# Interface edits in a nanobody against myelin P2 protein

The starting design was a nanobody (VHH) modelled against a helical stretch of myelin P2 protein and the loops beside it.

Target sequence: MSNKFLGTWKLISSEHFDDYMKALGVGLATRKLGNLAKPTVIISKKGDYITIRTESTFKNTEISFKLGQEFEETTADNRKTKSVVTLERGSLNQVQKWDGKETSIKRKLVDGKMVVECVMKGVTCTRIYEKV

Starting nanobody: EVQLVESGGGLVQPGGSLRLSCAASGFKSSLGVVGWFRQAPGQEREFVALIDIKDGRTSYSDSARGRFTISRDNAKNTVYLQMNSLKPEDTGVYFCAALLKFDGGKNIKFDYWGQGTQVTVSS

The binder's CDR3 lay along target residues L24 to L33 and reached target F58, A76 and D77. CDR2 faced target K32, L33, L36, K38 and F58, with further contacts from CDR1 and the framework. Numbering is sequential along each chain and follows no antibody scheme. All structures and effects below are model predictions, plausible but untested by experiment.

## R57K

Predicted binding was much weaker with R57K in CDR2 than in the starting design. The arginine had hydrogen-bonded to the backbone of target L36 and rested against target L36 and K38. The lysine candidate could not be placed reliably, suggesting that positive charge alone did not replace arginine's reach and hydrogen-bonding geometry.

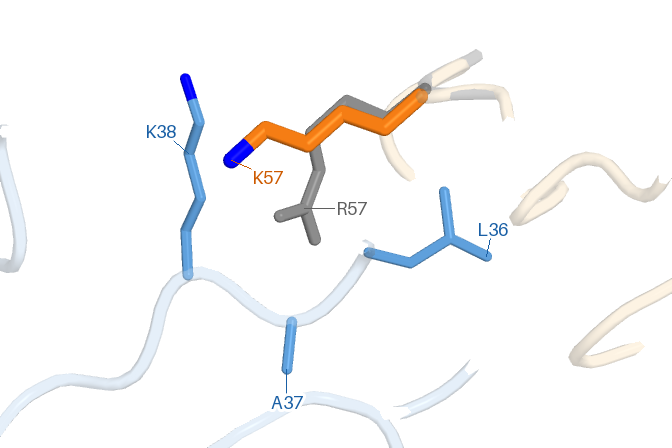
R57K laid onto the earlier pose, with the old side chain in gray, the new one in orange and target L36, A37 and K38 in blue. Throughout, dashed lines are the polar contacts of just the one model drawn; some don't hold up in repeat predictions, and the text doesn't count them.

## D52H

The CDR2 edit D52H weakened the modelled interaction. Histidine lay against target F58, as aspartate had. Elsewhere, binder F102 gained contact with target K59 and binder V33 lost contact with target L33, shifts that did not clearly explain the decline.

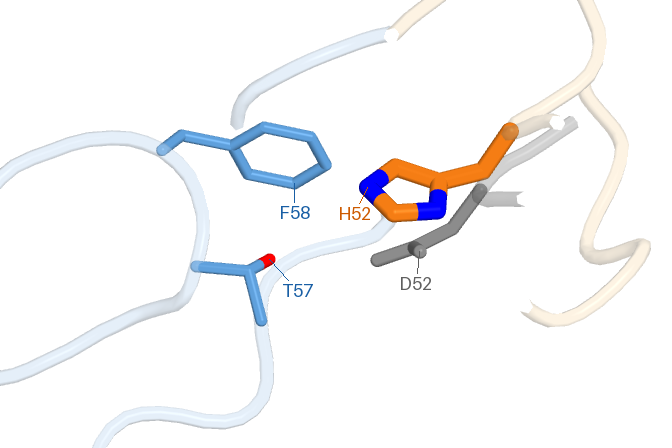
D52H beside target T57 and F58.

## S59W

S59W, also in CDR2, was predicted to destabilize the complex greatly. Serine had fitted against target K32 and L36, whereas tryptophan gave no dependable binding arrangement. The indole ring was probably too large for the space beside the helix.

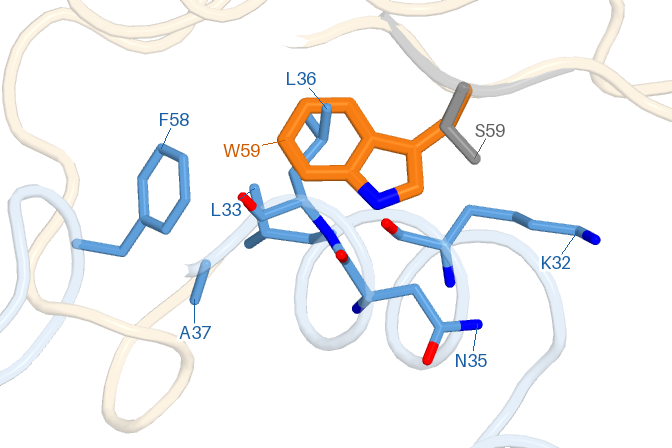
S59W laid onto the earlier pose, with target K32, L33, N35, L36, A37 and F58.

## D103H

D103H in CDR3 left predicted binding about the same and was not kept. Aspartate had only grazed target K59 and N78, and histidine grazed K59 alone, consistent with a peripheral side chain whose charge mattered little.

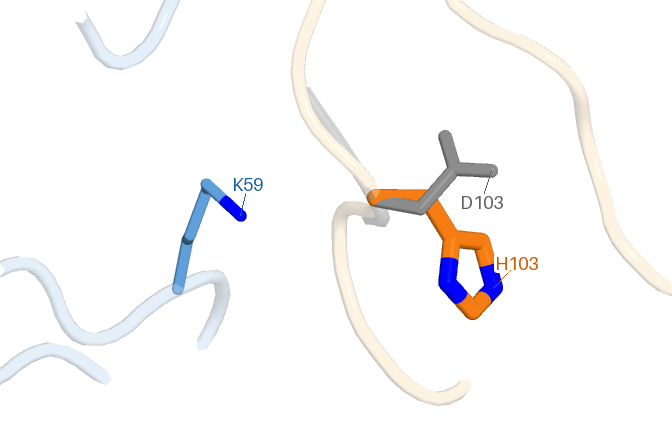
D103H near target K59.

## K106P

The CDR3 candidate K106P was expected to be a weaker binder. Lysine had hydrogen-bonded to the backbone of target L24, lain along target G25 and V26, and formed a salt bridge with target D77, despite the nearby positive charge of target R79. Its own backbone had bonded to target G27 and T30. Proline lacks both the charged side chain and a backbone NH, which may explain why its candidate had no well-defined placement.

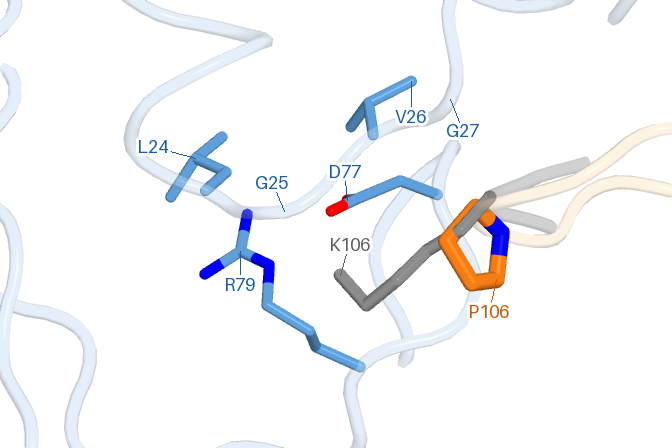
K106P with target L24, G25, V26, G27, D77 and R79.

## V33L

With V33L in CDR1, the modelled interaction became far weaker. The binder's valine had touched target L33 and F58, but the leucine candidate's position on the target was uncertain. Both side chains are hydrophobic, so extra length or different branching was the likely difficulty.

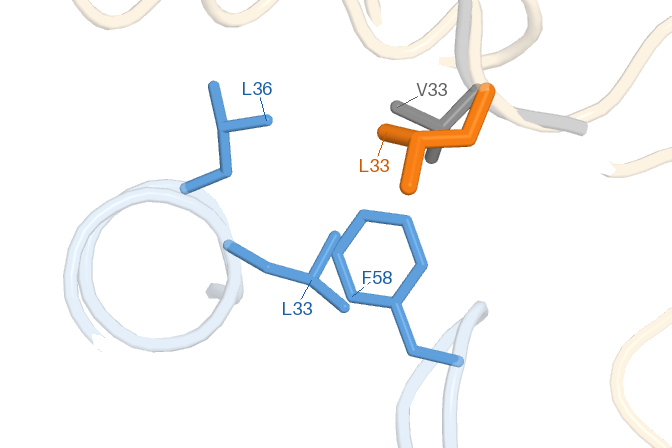
Binder V33L laid onto the earlier pose, with target L33, L36 and F58.

## D52L

D52L in CDR2 strengthened predicted binding, and this candidate replaced the starting design as the running best. Leucine kept the contact with target F58 and added target L36, plausibly suiting this nonpolar patch better than a carboxylate. The gain came although binder V33, L50 and R57 lost their contacts with target F58, K32 and K38, respectively.

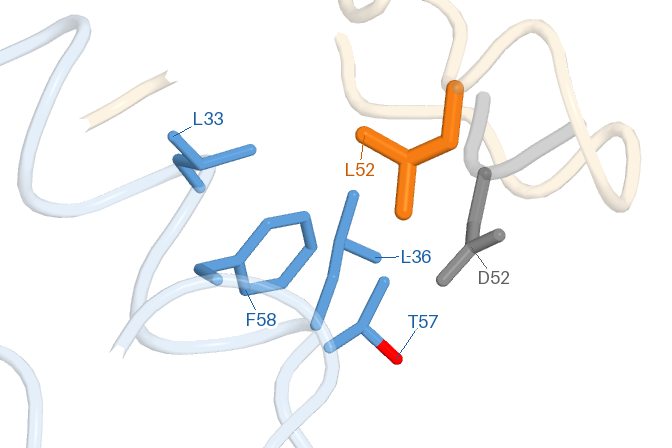
D52L among target L33, L36, T57 and F58.

## L52W

Editing the same position again, L52W gave much weaker predicted binding than the running best. Leucine had nestled against target L36 and F58, while no trustworthy arrangement emerged for tryptophan. Hydrophobic character apparently could not make up for so much bulk.

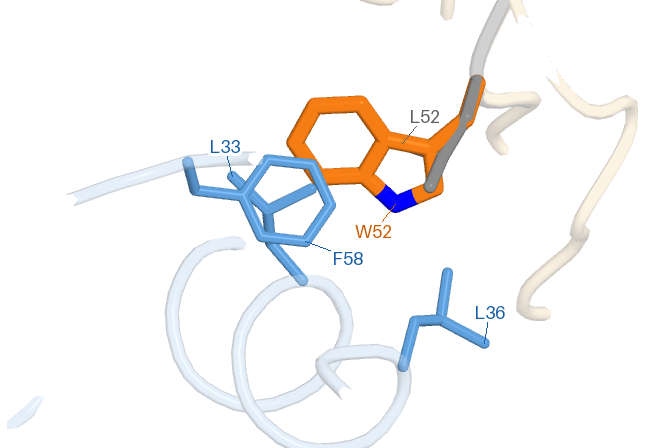
L52W laid onto the earlier pose, with target L33, L36 and F58.

## L52I

The modelled interaction was essentially unchanged by L52I, and leucine stayed. Isoleucine met the same target residues, L36 and F58, suggesting that either branching pattern served at this size.

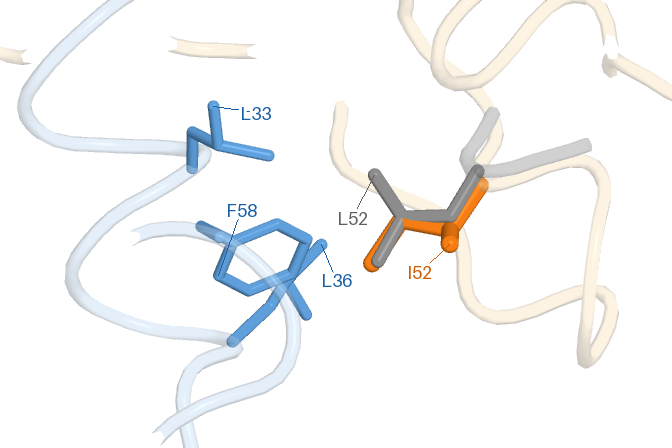
L52I with target L33, L36 and F58.

## L52Y

L52Y was predicted to destabilize the complex severely. Tyrosine retained target L36 and F58, and it also touched target L33 and hydrogen-bonded to its backbone, so the contacts did not account for the loss. Together with histidine and tryptophan, it suggested that aromatic rings fitted this site poorly.

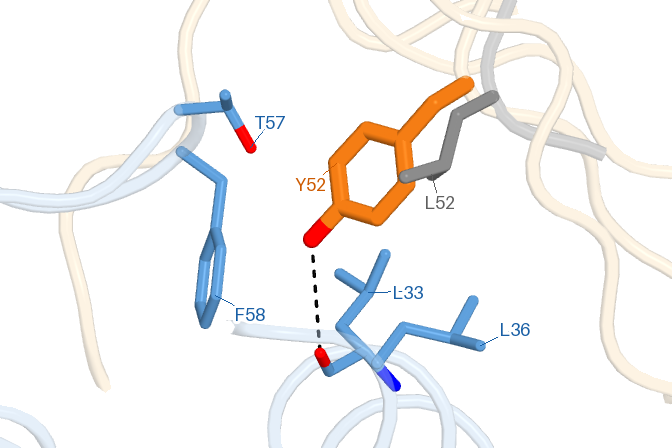
L52Y with target L33, L36, T57 and F58.

## F102I

Predicted binding was weaker after F102I in CDR3. Phenylalanine had spanned target T30, L33 and F58, but isoleucine reached only F58, and binder I108 lost contact with target A29. The broad ring seemed better able to bridge the helix and the neighbouring loop.

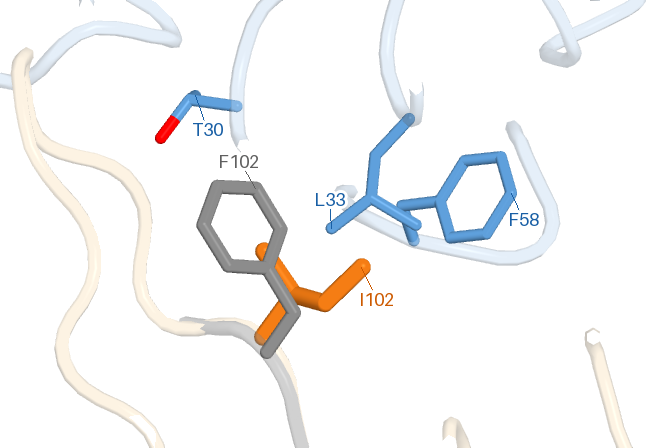
F102I with target T30, L33 and F58.

## T58S

The CDR2 edit T58S made the modelled interaction stronger and joined D52L in the running best. Threonine and serine each made only glancing contact with target L36, leaving the benefit of removing a methyl group unexplained.

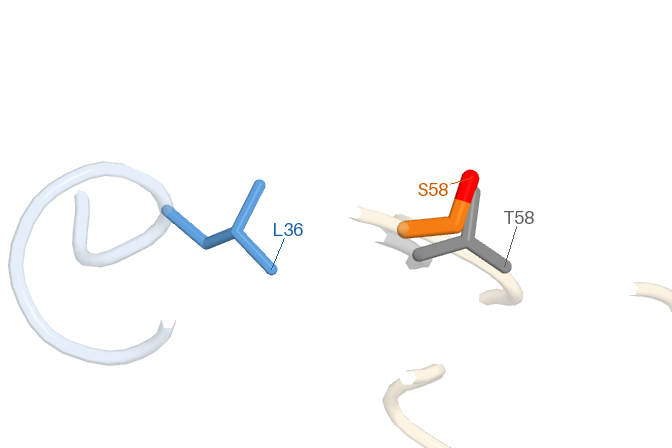
Binder T58S near target L36.

## G105F

G105F in CDR3 was expected to produce a far weaker binder. Glycine's backbone hydrogen bond to the backbone of target A76 gave way to one with target K59. Binder K106 lost its salt bridge to target D77 and its proximity to target R79, while binder I108 lost target L33. The added ring probably forced the loop to sit differently.

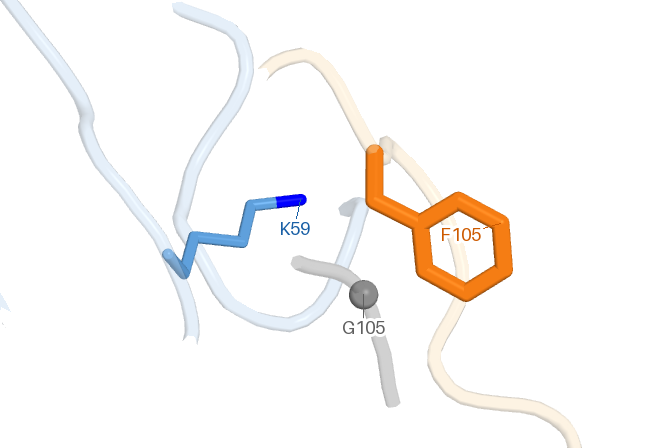
G105F near target K59, with the old binder laid onto the new pose.

## G32L

G32L in CDR1 was predicted to stabilize the complex and was carried forward with D52L and T58S. Glycine had made no consistent contact, whereas leucine reached target F58. It likely covered more of the aromatic ring already met by binder L52 and F102.

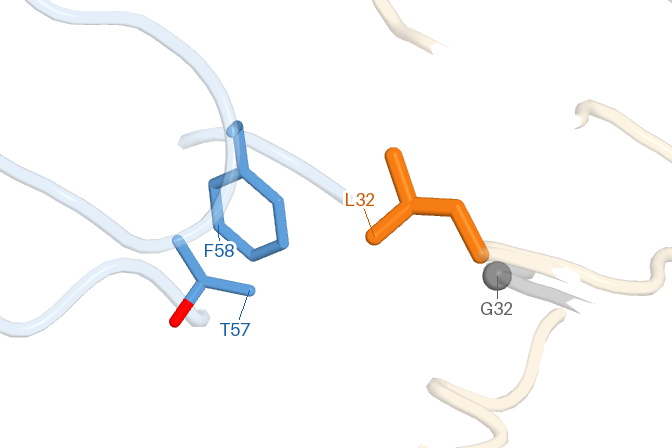
Binder G32L beside target T57 and F58.

## R57F

The modelled interaction grew weaker with R57F in CDR2. Arginine had lain against target L36 and hydrogen-bonded to its backbone, but phenylalanine, whose side chain cannot donate such a bond, only brushed that residue. As with lysine, the result pointed to a particular role for arginine's guanidinium group.

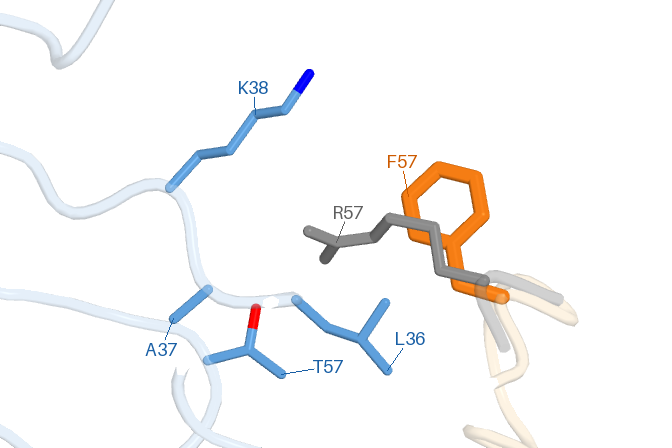
Binder R57F with target L36, A37, K38 and T57.

## G104D

G104D in CDR3 made predicted binding much weaker. Glycine had skimmed target K59, A76 and N78, and aspartate still skimmed K59 and N78. However, binder F102 lost target T30, and binder G105 lost its backbone bond to target A76. The loop's shape may have depended on glycine's conformational freedom.

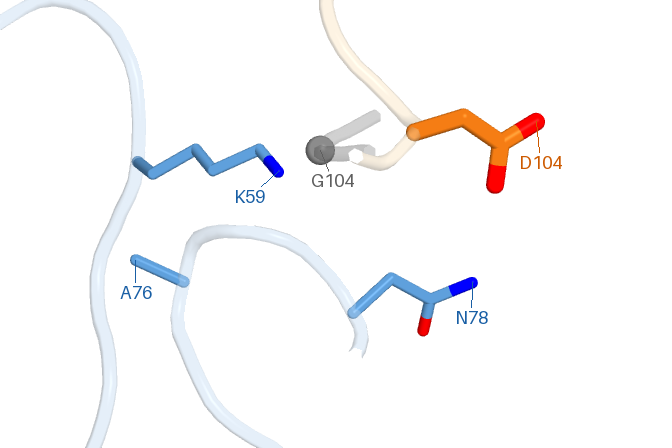
G104D near target K59, A76 and N78.

## I108W

The CDR3 candidate I108W was expected to be a much weaker binder. Tryptophan still met target T30 and L33, but lacked isoleucine's contact with target A29 and its backbone hydrogen bond to target T30. Binder S59 lost target L36, and binder G105 and K106 lost their bonds to target A76 and L24, respectively. Such scattered losses suggested that the large ring displaced the binder.

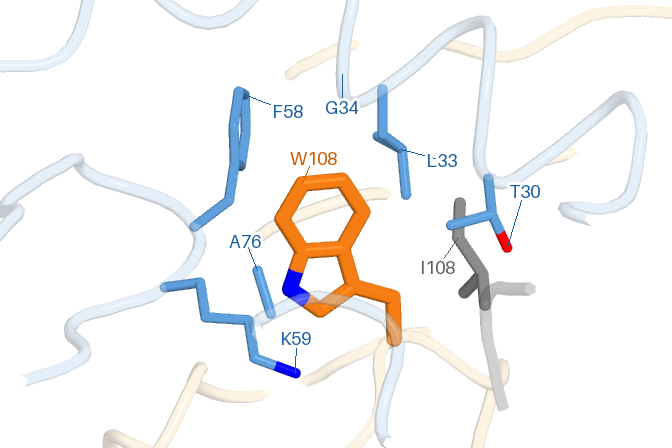
I108W with target T30, L33, G34, F58, K59 and A76, with the old binder laid onto the new pose.

## D52L, T58S and G32L together

The best design in the series carried these three edits. It had a confidently modelled interface, and its predicted binding was far stronger than that of the starting design.

Final nanobody: EVQLVESGGGLVQPGGSLRLSCAASGFKSSLLVVGWFRQAPGQEREFVALILIKDGRSSYSDSARGRFTISRDNAKNTVYLQMNSLKPEDTGVYFCAALLKFDGGKNIKFDYWGQGTQVTVSS

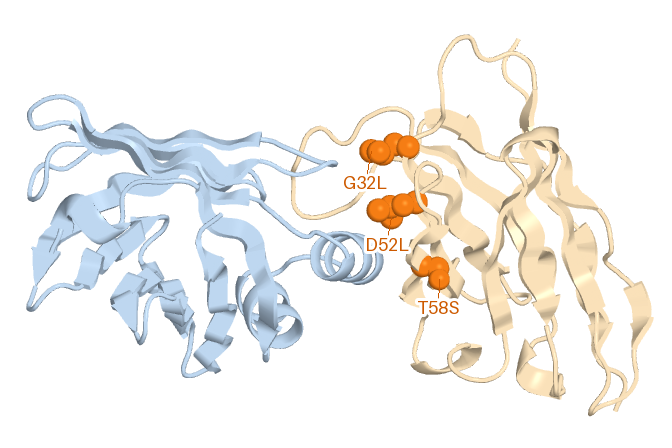
The whole final complex, with the target in pale blue, the binder in pale orange and side chains that differ from the start as orange spheres.

## What the predictions favored

Around the hydrophobic patch of target L33, L36 and F58, the predictions favored nonpolar side chains of matched size: leucine at binder position 32, leucine or isoleucine at 52, and phenylalanine at 102. Along the target helix they favored isoleucine at binder 108 and a small serine at 59, supported by binder F47 and L50, which were not varied.

The preferred polar anchors were binder R57, bonded to the backbone of target L36, and binder K106, which linked target L24, G27 and T30 with target D77. Glycines at binder 104 and 105 appeared to preserve the backbone bond to target A76. Serine was preferred to threonine at binder 58 for no evident reason, and binder 103 tolerated histidine.

The predictions argued against replacing those anchors or glycines, shrinking binder F102, lengthening binder V33, or placing aromatic rings at binder 52, 59 or 108. Added bulk was favored where it reached the hydrophobic patch and left the surrounding hydrogen bonds intact.